# Designing a Minibinder for an OsmC Family Peroxiredoxin

The target is an OsmC family peroxiredoxin from Candidatus Bathyarchaeota archaeon.

Target sequence: MGVIKSTAEWMGNSQVLLSDGRGHQTICDLPSAEDQGPTALELSVMSYAGCIVTIFKIVAEKRRVSFDGLEVEVLADKPEGSKTIESVEFLVKIKSDASRKALEKILDITSITCPVGVIWKDAGIEPVYELEIL

Starting binder: GAAEVKQLVLEVISMAIFSKEPEVMRILQELFVLYDAIDAMIGSDDEEGIERVRRRARELERELRAQ

Predicted structure:
């Protein structure tokens, strides 16, 4: 068990410096301003994508399934007039000799075990996945 | 039915999936066997097989909580 830390520091312009307290940093920004980084909302989508890729790799390793490439495209829809994201779709592109069934099982396990995904699901946003084997 | 038990097995897997402890990793491998079995039972009338998976998953859940 542990505490996950983040700091956000206004830089005096439109950019916000984000830090994890472990020596890693990134920025967020606005497309209507300096456009030098993703928006805060885009960062939340990026964190979900990163979690899915990371957990997929862990699950695949533990199920002894190999792959030569993995990329996830995430489309999160915030309809005009809505307060936030209402739906999310994942296109999982994988280069592997494993069967579609083996990869789908890894994806099933990934979806339920991804900690970021739990936050989205508890907010009522159920992910939809499509699997493309290259 | 089988879908409900599959969800239970997945939830128990989530308790073990990140562990590096050898005893937990062995339990995880057994959970993968249960997952494969229950997934193959989706849409079947094998109520006895489904219940056996449920029972074993709960046993393994109790073992994980005792760790």
């Amino acid at each position: 068990m542990g505490v996950i830390k983040s700091t956000a520091e206004w830089m005096g312009n439109s950019q916000v410096l984000l830090s994890d307290g472990r020596g890693h940093q990134t920025i967020c920004d606005l497309p209507s301003a300096e456009d030098q980084g993703p928006t805060a909302l885009e960062l939340s989508v990026m964190s979900y994508a990163g979690c899915i890729v990371t957990i997929f790799k862990i699950v695949a390793e533990k199920r002894r399934v190999s792959f030569d490439g993995l990329e996830v495209e995430v489309l999160a829809d915030k309809p005009e007039g809505s307060k936030t994201i209402e739906s999310v779709e994942f296109l999982v592109k994988i280069k592997s000799d494993a069967s579609r069934k083996a990869l789908e099982k890894i994806l099933d396990i990934t979806s339920i075990t991804c900690p970021v995904g739990v936050i989205w699901k508890d907010a009522g946003i159920e992910p939809v996945y499509e699997l493309e084997i290259l | 039915g089988a879908a409900e038990v599959k969800q239970l097995v997945l939830e128990v897997i989530s308790m073990a999936i990140f562990s590096k402890e050898p005893e937990v990793m062995r339990i995880l491998q057994e959970l993968f066997v249960l997952y494969d079995a229950i997934d193959a039972m989706i849409g079947s009338d094998d109520e006895e097989g489904i219940e056996r998976v449920r029972r074993r998953a709960r046993e393994l859940e109790r073992e994980l909580r005792a760790q």

All structures and binding effects here are computed, not measured.

## K6V and D36P

Problem: Tell me whether the K6V/D36P candidate gains or loses predicted affinity for the target.

Solution: It loses a great deal, and no reliable pose emerges. The starting binder's K6, in helix 1, forms a salt bridge with target D108, while its D36, in helix 2, pairs with target R63 and K105. Neither replacement is charged, and proline may also distort the helix. The starting design remains the running best.

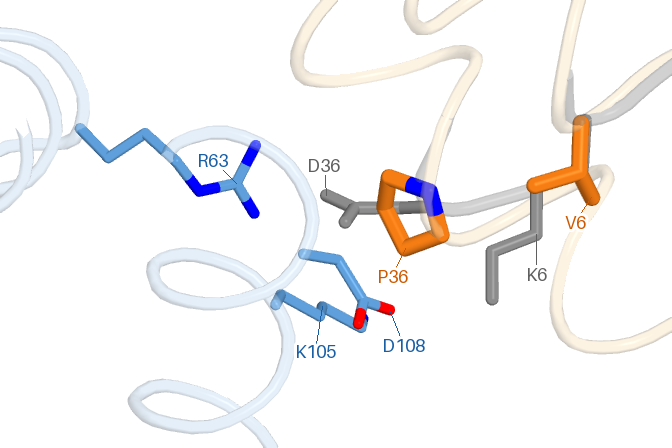
K6V and D36P overlaid on the earlier pose near target R63, K105 and D108, with old side chains gray, new ones orange and target residues blue. In every panel, a dashed line is a polar contact in that particular model; some don't hold up in repeat predictions, and the text doesn't count them.

## F18L and F32L

Problem: Does F18L with F32L render the binder less effective at binding the target?

Solution: Yes, far less effective in the prediction. In the binder's loop, L18 keeps target I55 but trades I58 for P115. In helix 2, F32 rests against target K62, R63 and I109, whereas L32 reaches only K62. Binder I17 also loses its original contacts, suggesting a shifted interface. We drop the pair.

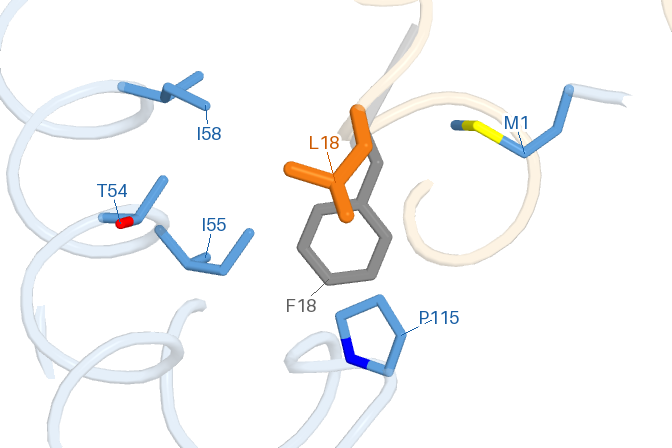
F18L, with the old binder overlaid on the new pose, near target I55, I58 and P115.

## L28I and Y35V

Problem: Do L28I and Y35V help or hurt predicted binding?

Solution: They hurt, so neither stays. In helix 2, position 28 loses its hold on target K62. V35 still touches target K105 but lacks the hydroxyl for tyrosine's hydrogen bond to D108. A new salt bridge from binder D39 to K105 apparently cannot compensate.

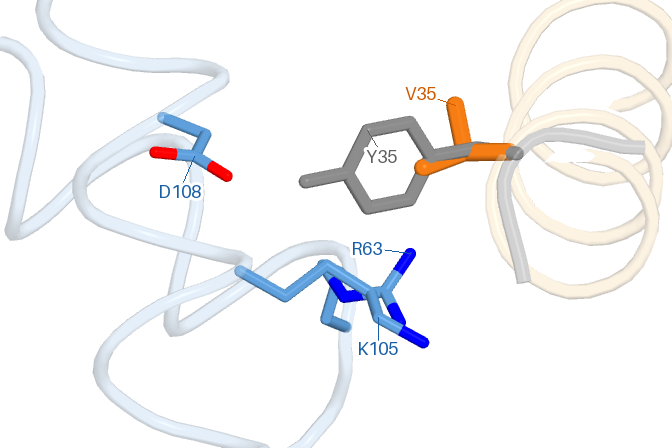
Y35V near target R63, K105 and D108.

## F32Y and D36L

Problem: Tell me whether the F32Y/D36L candidate gains or loses modelled affinity.

Solution: It loses heavily, has no dependable pose, and is discarded. Tyrosine adds a polar hydroxyl to the ring lying against target K62, R63 and I109, while leucine removes the charge facing R63 and K105. Either could be responsible.

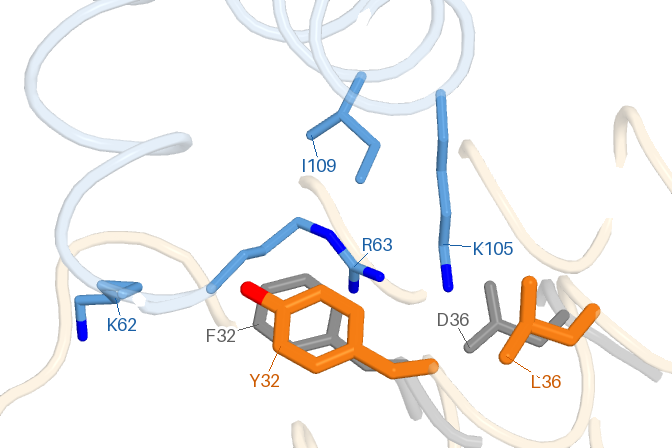
F32Y and D36L near target K62, R63, K105 and I109.

## V33E

Problem: Does V33E render the binder less effective?

Solution: No, it is predicted to be about equally effective. Neither side chain at this helix 2 position makes lasting contact with the target, which probably explains the indifference. We keep valine.

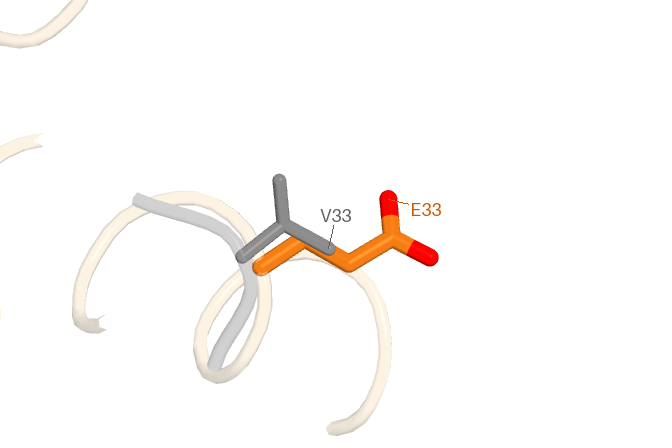
V33E, with no target residue close enough to draw.

## A16Q

Problem: Does A16Q help or hurt?

Solution: It hurts predicted binding badly, leaving the pose uncertain. Binder A16, in helix 1, only grazes target K62, so lost contacts hardly explain this. Perhaps glutamine is too large for the space. Alanine stays.

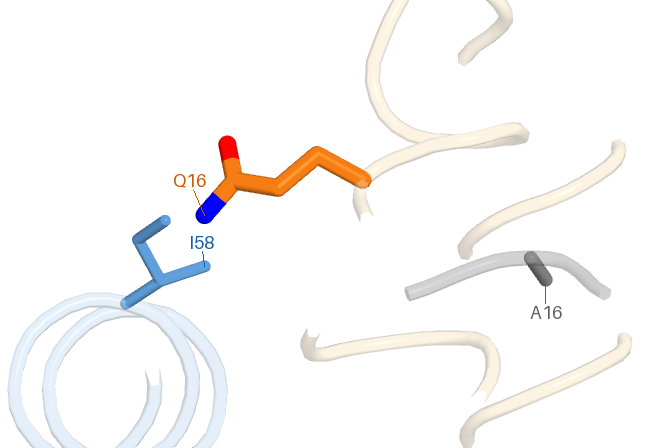
A16Q overlaid on the earlier pose near target I58.

## L10M and D36R

Problem: Tell me whether the L10M/D36R candidate gains or loses affinity.

Solution: Predicted affinity falls sharply, with no trustworthy pose. Binder L10, in helix 1, nestles against target I109 and I112. Methionine is still hydrophobic, so the likelier culprit is arginine, which sets a positive charge against target R63 and K105. Neither mutation is kept.

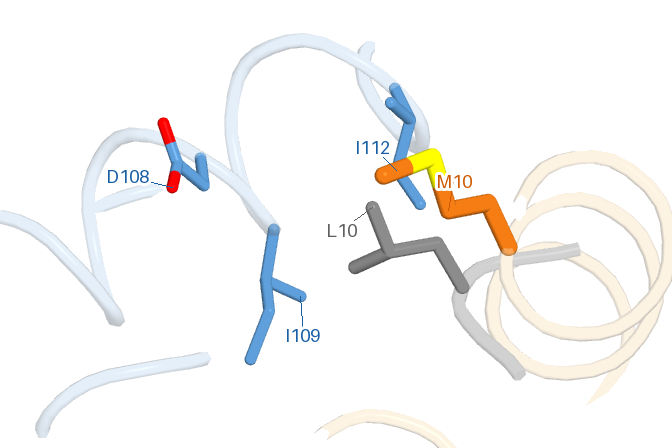
L10M near target D108, I109 and I112.

## Q7M, L10W and S14Y

Problem: Do Q7M, L10W and S14Y render the binder less effective?

Solution: Yes, much less in the model, which cannot place this candidate reliably. Binder Q7 brushes target I112, L10 meets I109 and I112, and S14 sits against T113. Large rings may overcrowd this face of helix 1. We still hold the starting design.

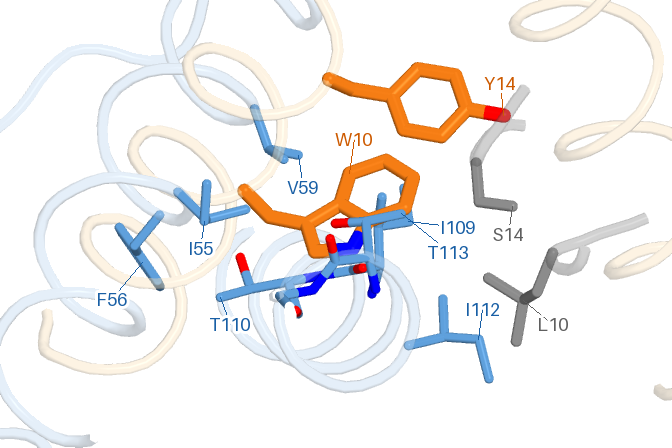
L10W and S14Y overlaid on the earlier pose near target I55, V59, I109, I112 and T113.

## A3E, I17M and Y35Q

Problem: Do A3E, I17M and Y35Q help or hurt?

Solution: They help predicted binding, and this candidate becomes the running best. Binder position 3 stays off the interface, and M17 preserves isoleucine's contacts with target V59, T113 and K62. Q35 gives up target D108 but hydrogen-bonds to R63 and the backbone of K105, while lying against K105 and I109. Helix 1 also gains contacts with target D108, I109 and I112. Glutamine's amide is a plausible contributor, though this candidate does not isolate it.

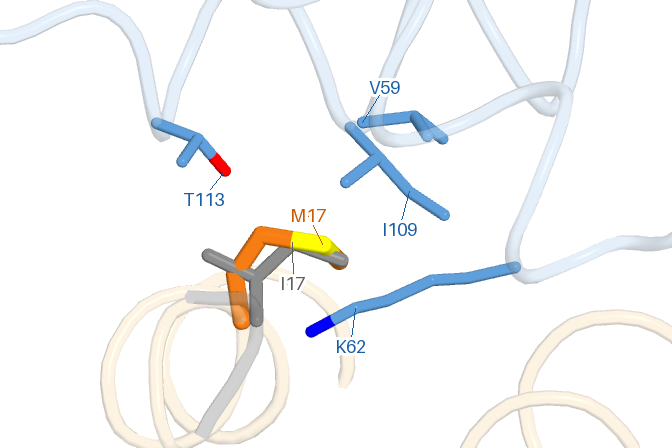
I17M near target V59, K62, I109 and T113.

## F18L

Problem: Tell me whether the running best gains or loses affinity with F18L alone.

Solution: It gains predicted affinity, and we carry F18L forward. Leucine keeps the ring's contacts with target I55, I58 and T113, while binder S14 now reaches target I112 and binder M17 reaches I109. The smaller side chain may let helix 1 settle closer. The earlier loss with F18L could reflect F32L or the different background.

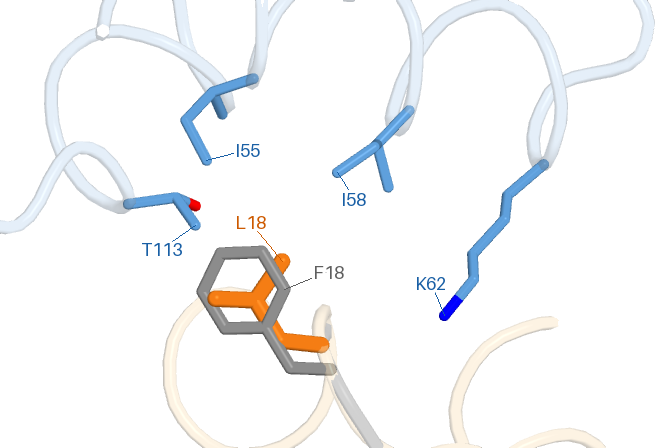
F18L near target I55, I58, K62 and T113.

## E11K and D36T

Problem: Do E11K and D36T render the binder less effective?

Solution: Yes, far less by prediction, and no convincing pose remains. Binder E11, which leans on target I112, has its charge reversed, and threonine cannot replace aspartate's salt bridges to target R63 and K105. We discard both mutations.

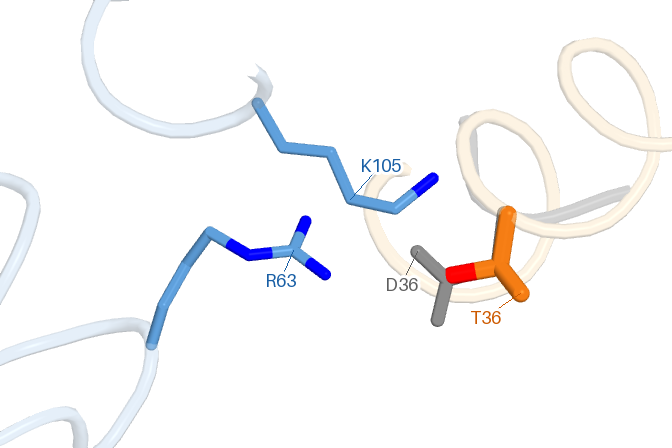
D36T overlaid on the earlier pose near target R63 and K105.

## M17I and K20E

Problem: Do M17I and K20E help or hurt?

Solution: They help in the model, giving a new running best. The restored I17 matches methionine's contacts. In the loop, K20 had no lasting partner, but E20 forms a salt bridge with target K62. That charge pairing probably outweighs the lost hydrogen bond from binder Q29 to K62's backbone, although the mutations come together.

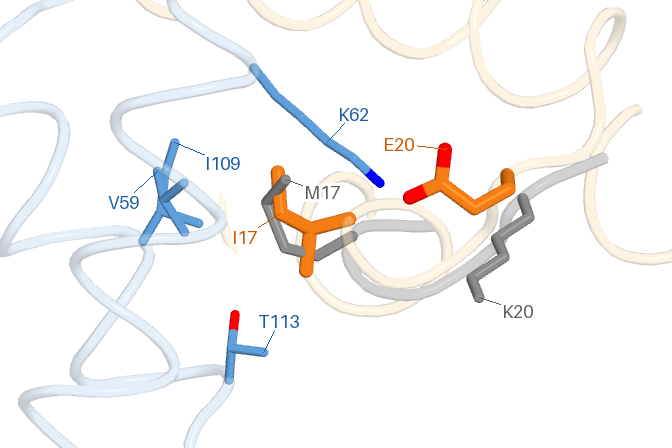
M17I and K20E near target V59, K62, I109 and T113.

## K6Y, E11L and I17Y

Problem: Tell me whether the K6Y/E11L/I17Y candidate gains or loses affinity.

Solution: It loses predicted affinity and is set aside. Binder Y6 replaces the salt bridge to target D108 with a hydrogen bond and packing, and L11 retains target I112. Binder Y17 finds target I55 and the backbone of T113 but abandons V59 and I109. Poorer charge pairing and hydrophobic fit may both contribute.

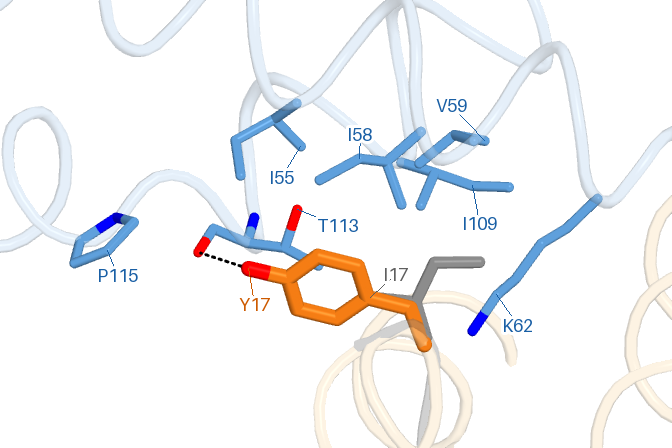
I17Y near target I55, V59, K62, I109 and T113.

## Q35M

Problem: Does Q35M render the binder less effective?

Solution: Yes, the predicted loss is large. Methionine merely skims target D108, forfeiting glutamine's hydrogen bonds to R63 and the K105 backbone, along with its packing against K105 and I109. This lone mutation suggests that the amide matters, so Q35 stays.

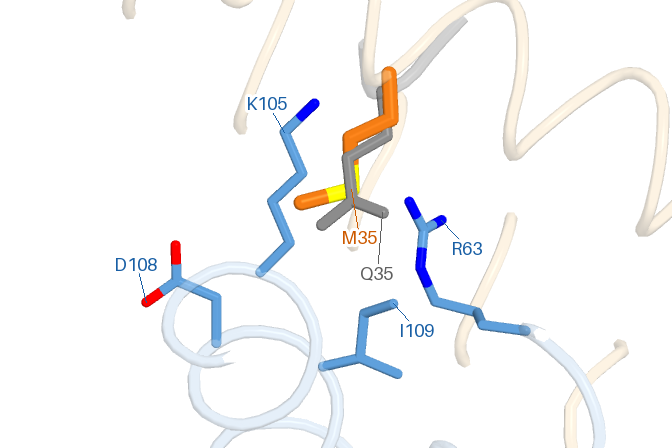
Q35M near target R63, K105, D108 and I109.

## Q35N and D36A

Problem: Do Q35N and D36A help or hurt?

Solution: They hurt predicted binding severely, and the pose is unresolved. Asparagine keeps the amide but may be too short to reach target R63 and K105, and alanine removes the neighboring charge that pairs with them. Neither is retained.

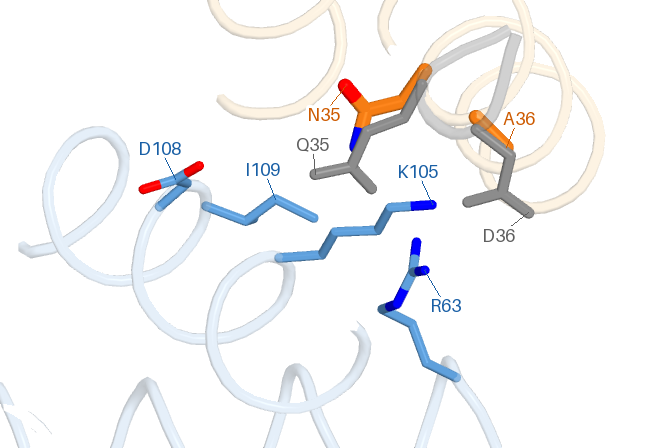
Q35N and D36A near target R63, K105, D108 and I109.

## I13V, E20Q and F32Y

Problem: Tell me whether the I13V/E20Q/F32Y candidate gains or loses affinity.

Solution: It suffers a large predicted loss and has no credible pose. Valine shortens the helix 1 side chain touching target I109, glutamine neutralizes the partner of target K62, and tyrosine again adds a hydroxyl at binder position 32. We cannot apportion the blame, and the running best stands.

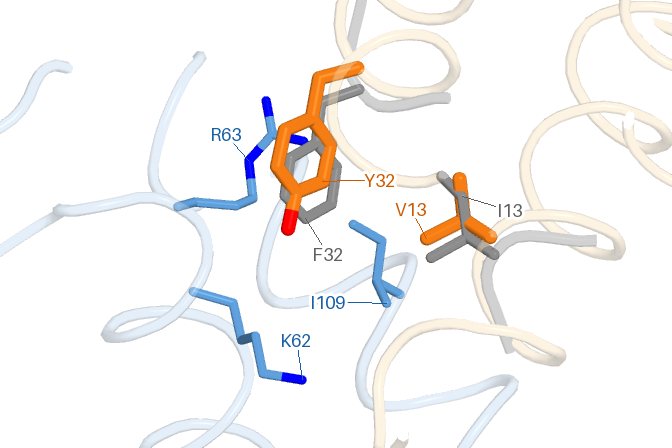
F32Y and I13V near target K62, R63 and I109.

## What This Target Wants

The overall best comes from the M17I/K20E candidate and differs from the start by A3E, F18L, K20E and Y35Q. Its predicted binding is far better, with a confidently modelled interface.

Final binder: GAEEVKQLVLEVISMAILSEEPEVMRILQELFVLQDAIDAMIGSDDEEGIERVRRRARELERELRAQ

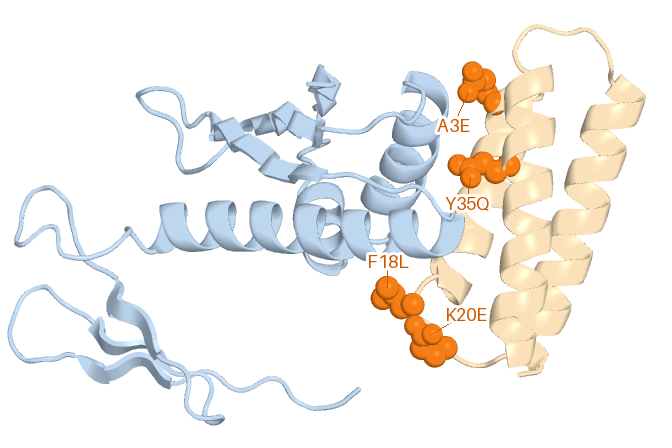
The final complex, with the target pale blue, the binder pale orange and side chains differing from the start as orange spheres.

The predictions favor moderately sized hydrophobic side chains at binder L10, I13, I17 and L18, covering target I55, I58, V59, I109, I112 and T113, with binder F32 against target K62, R63 and I109. Around these, they favor complementary charges: binder K6 for target D108, E20 for K62, and D36 for R63 and K105. Binder position 35 does best with glutamine's long, hydrogen-bonding side chain.

They disfavor glutamine at binder position 16 and methionine at 35. Replacing binder D36 or F32, or adding bulky rings along helix 1, also accompanies a predicted loss every time, though always alongside other mutations.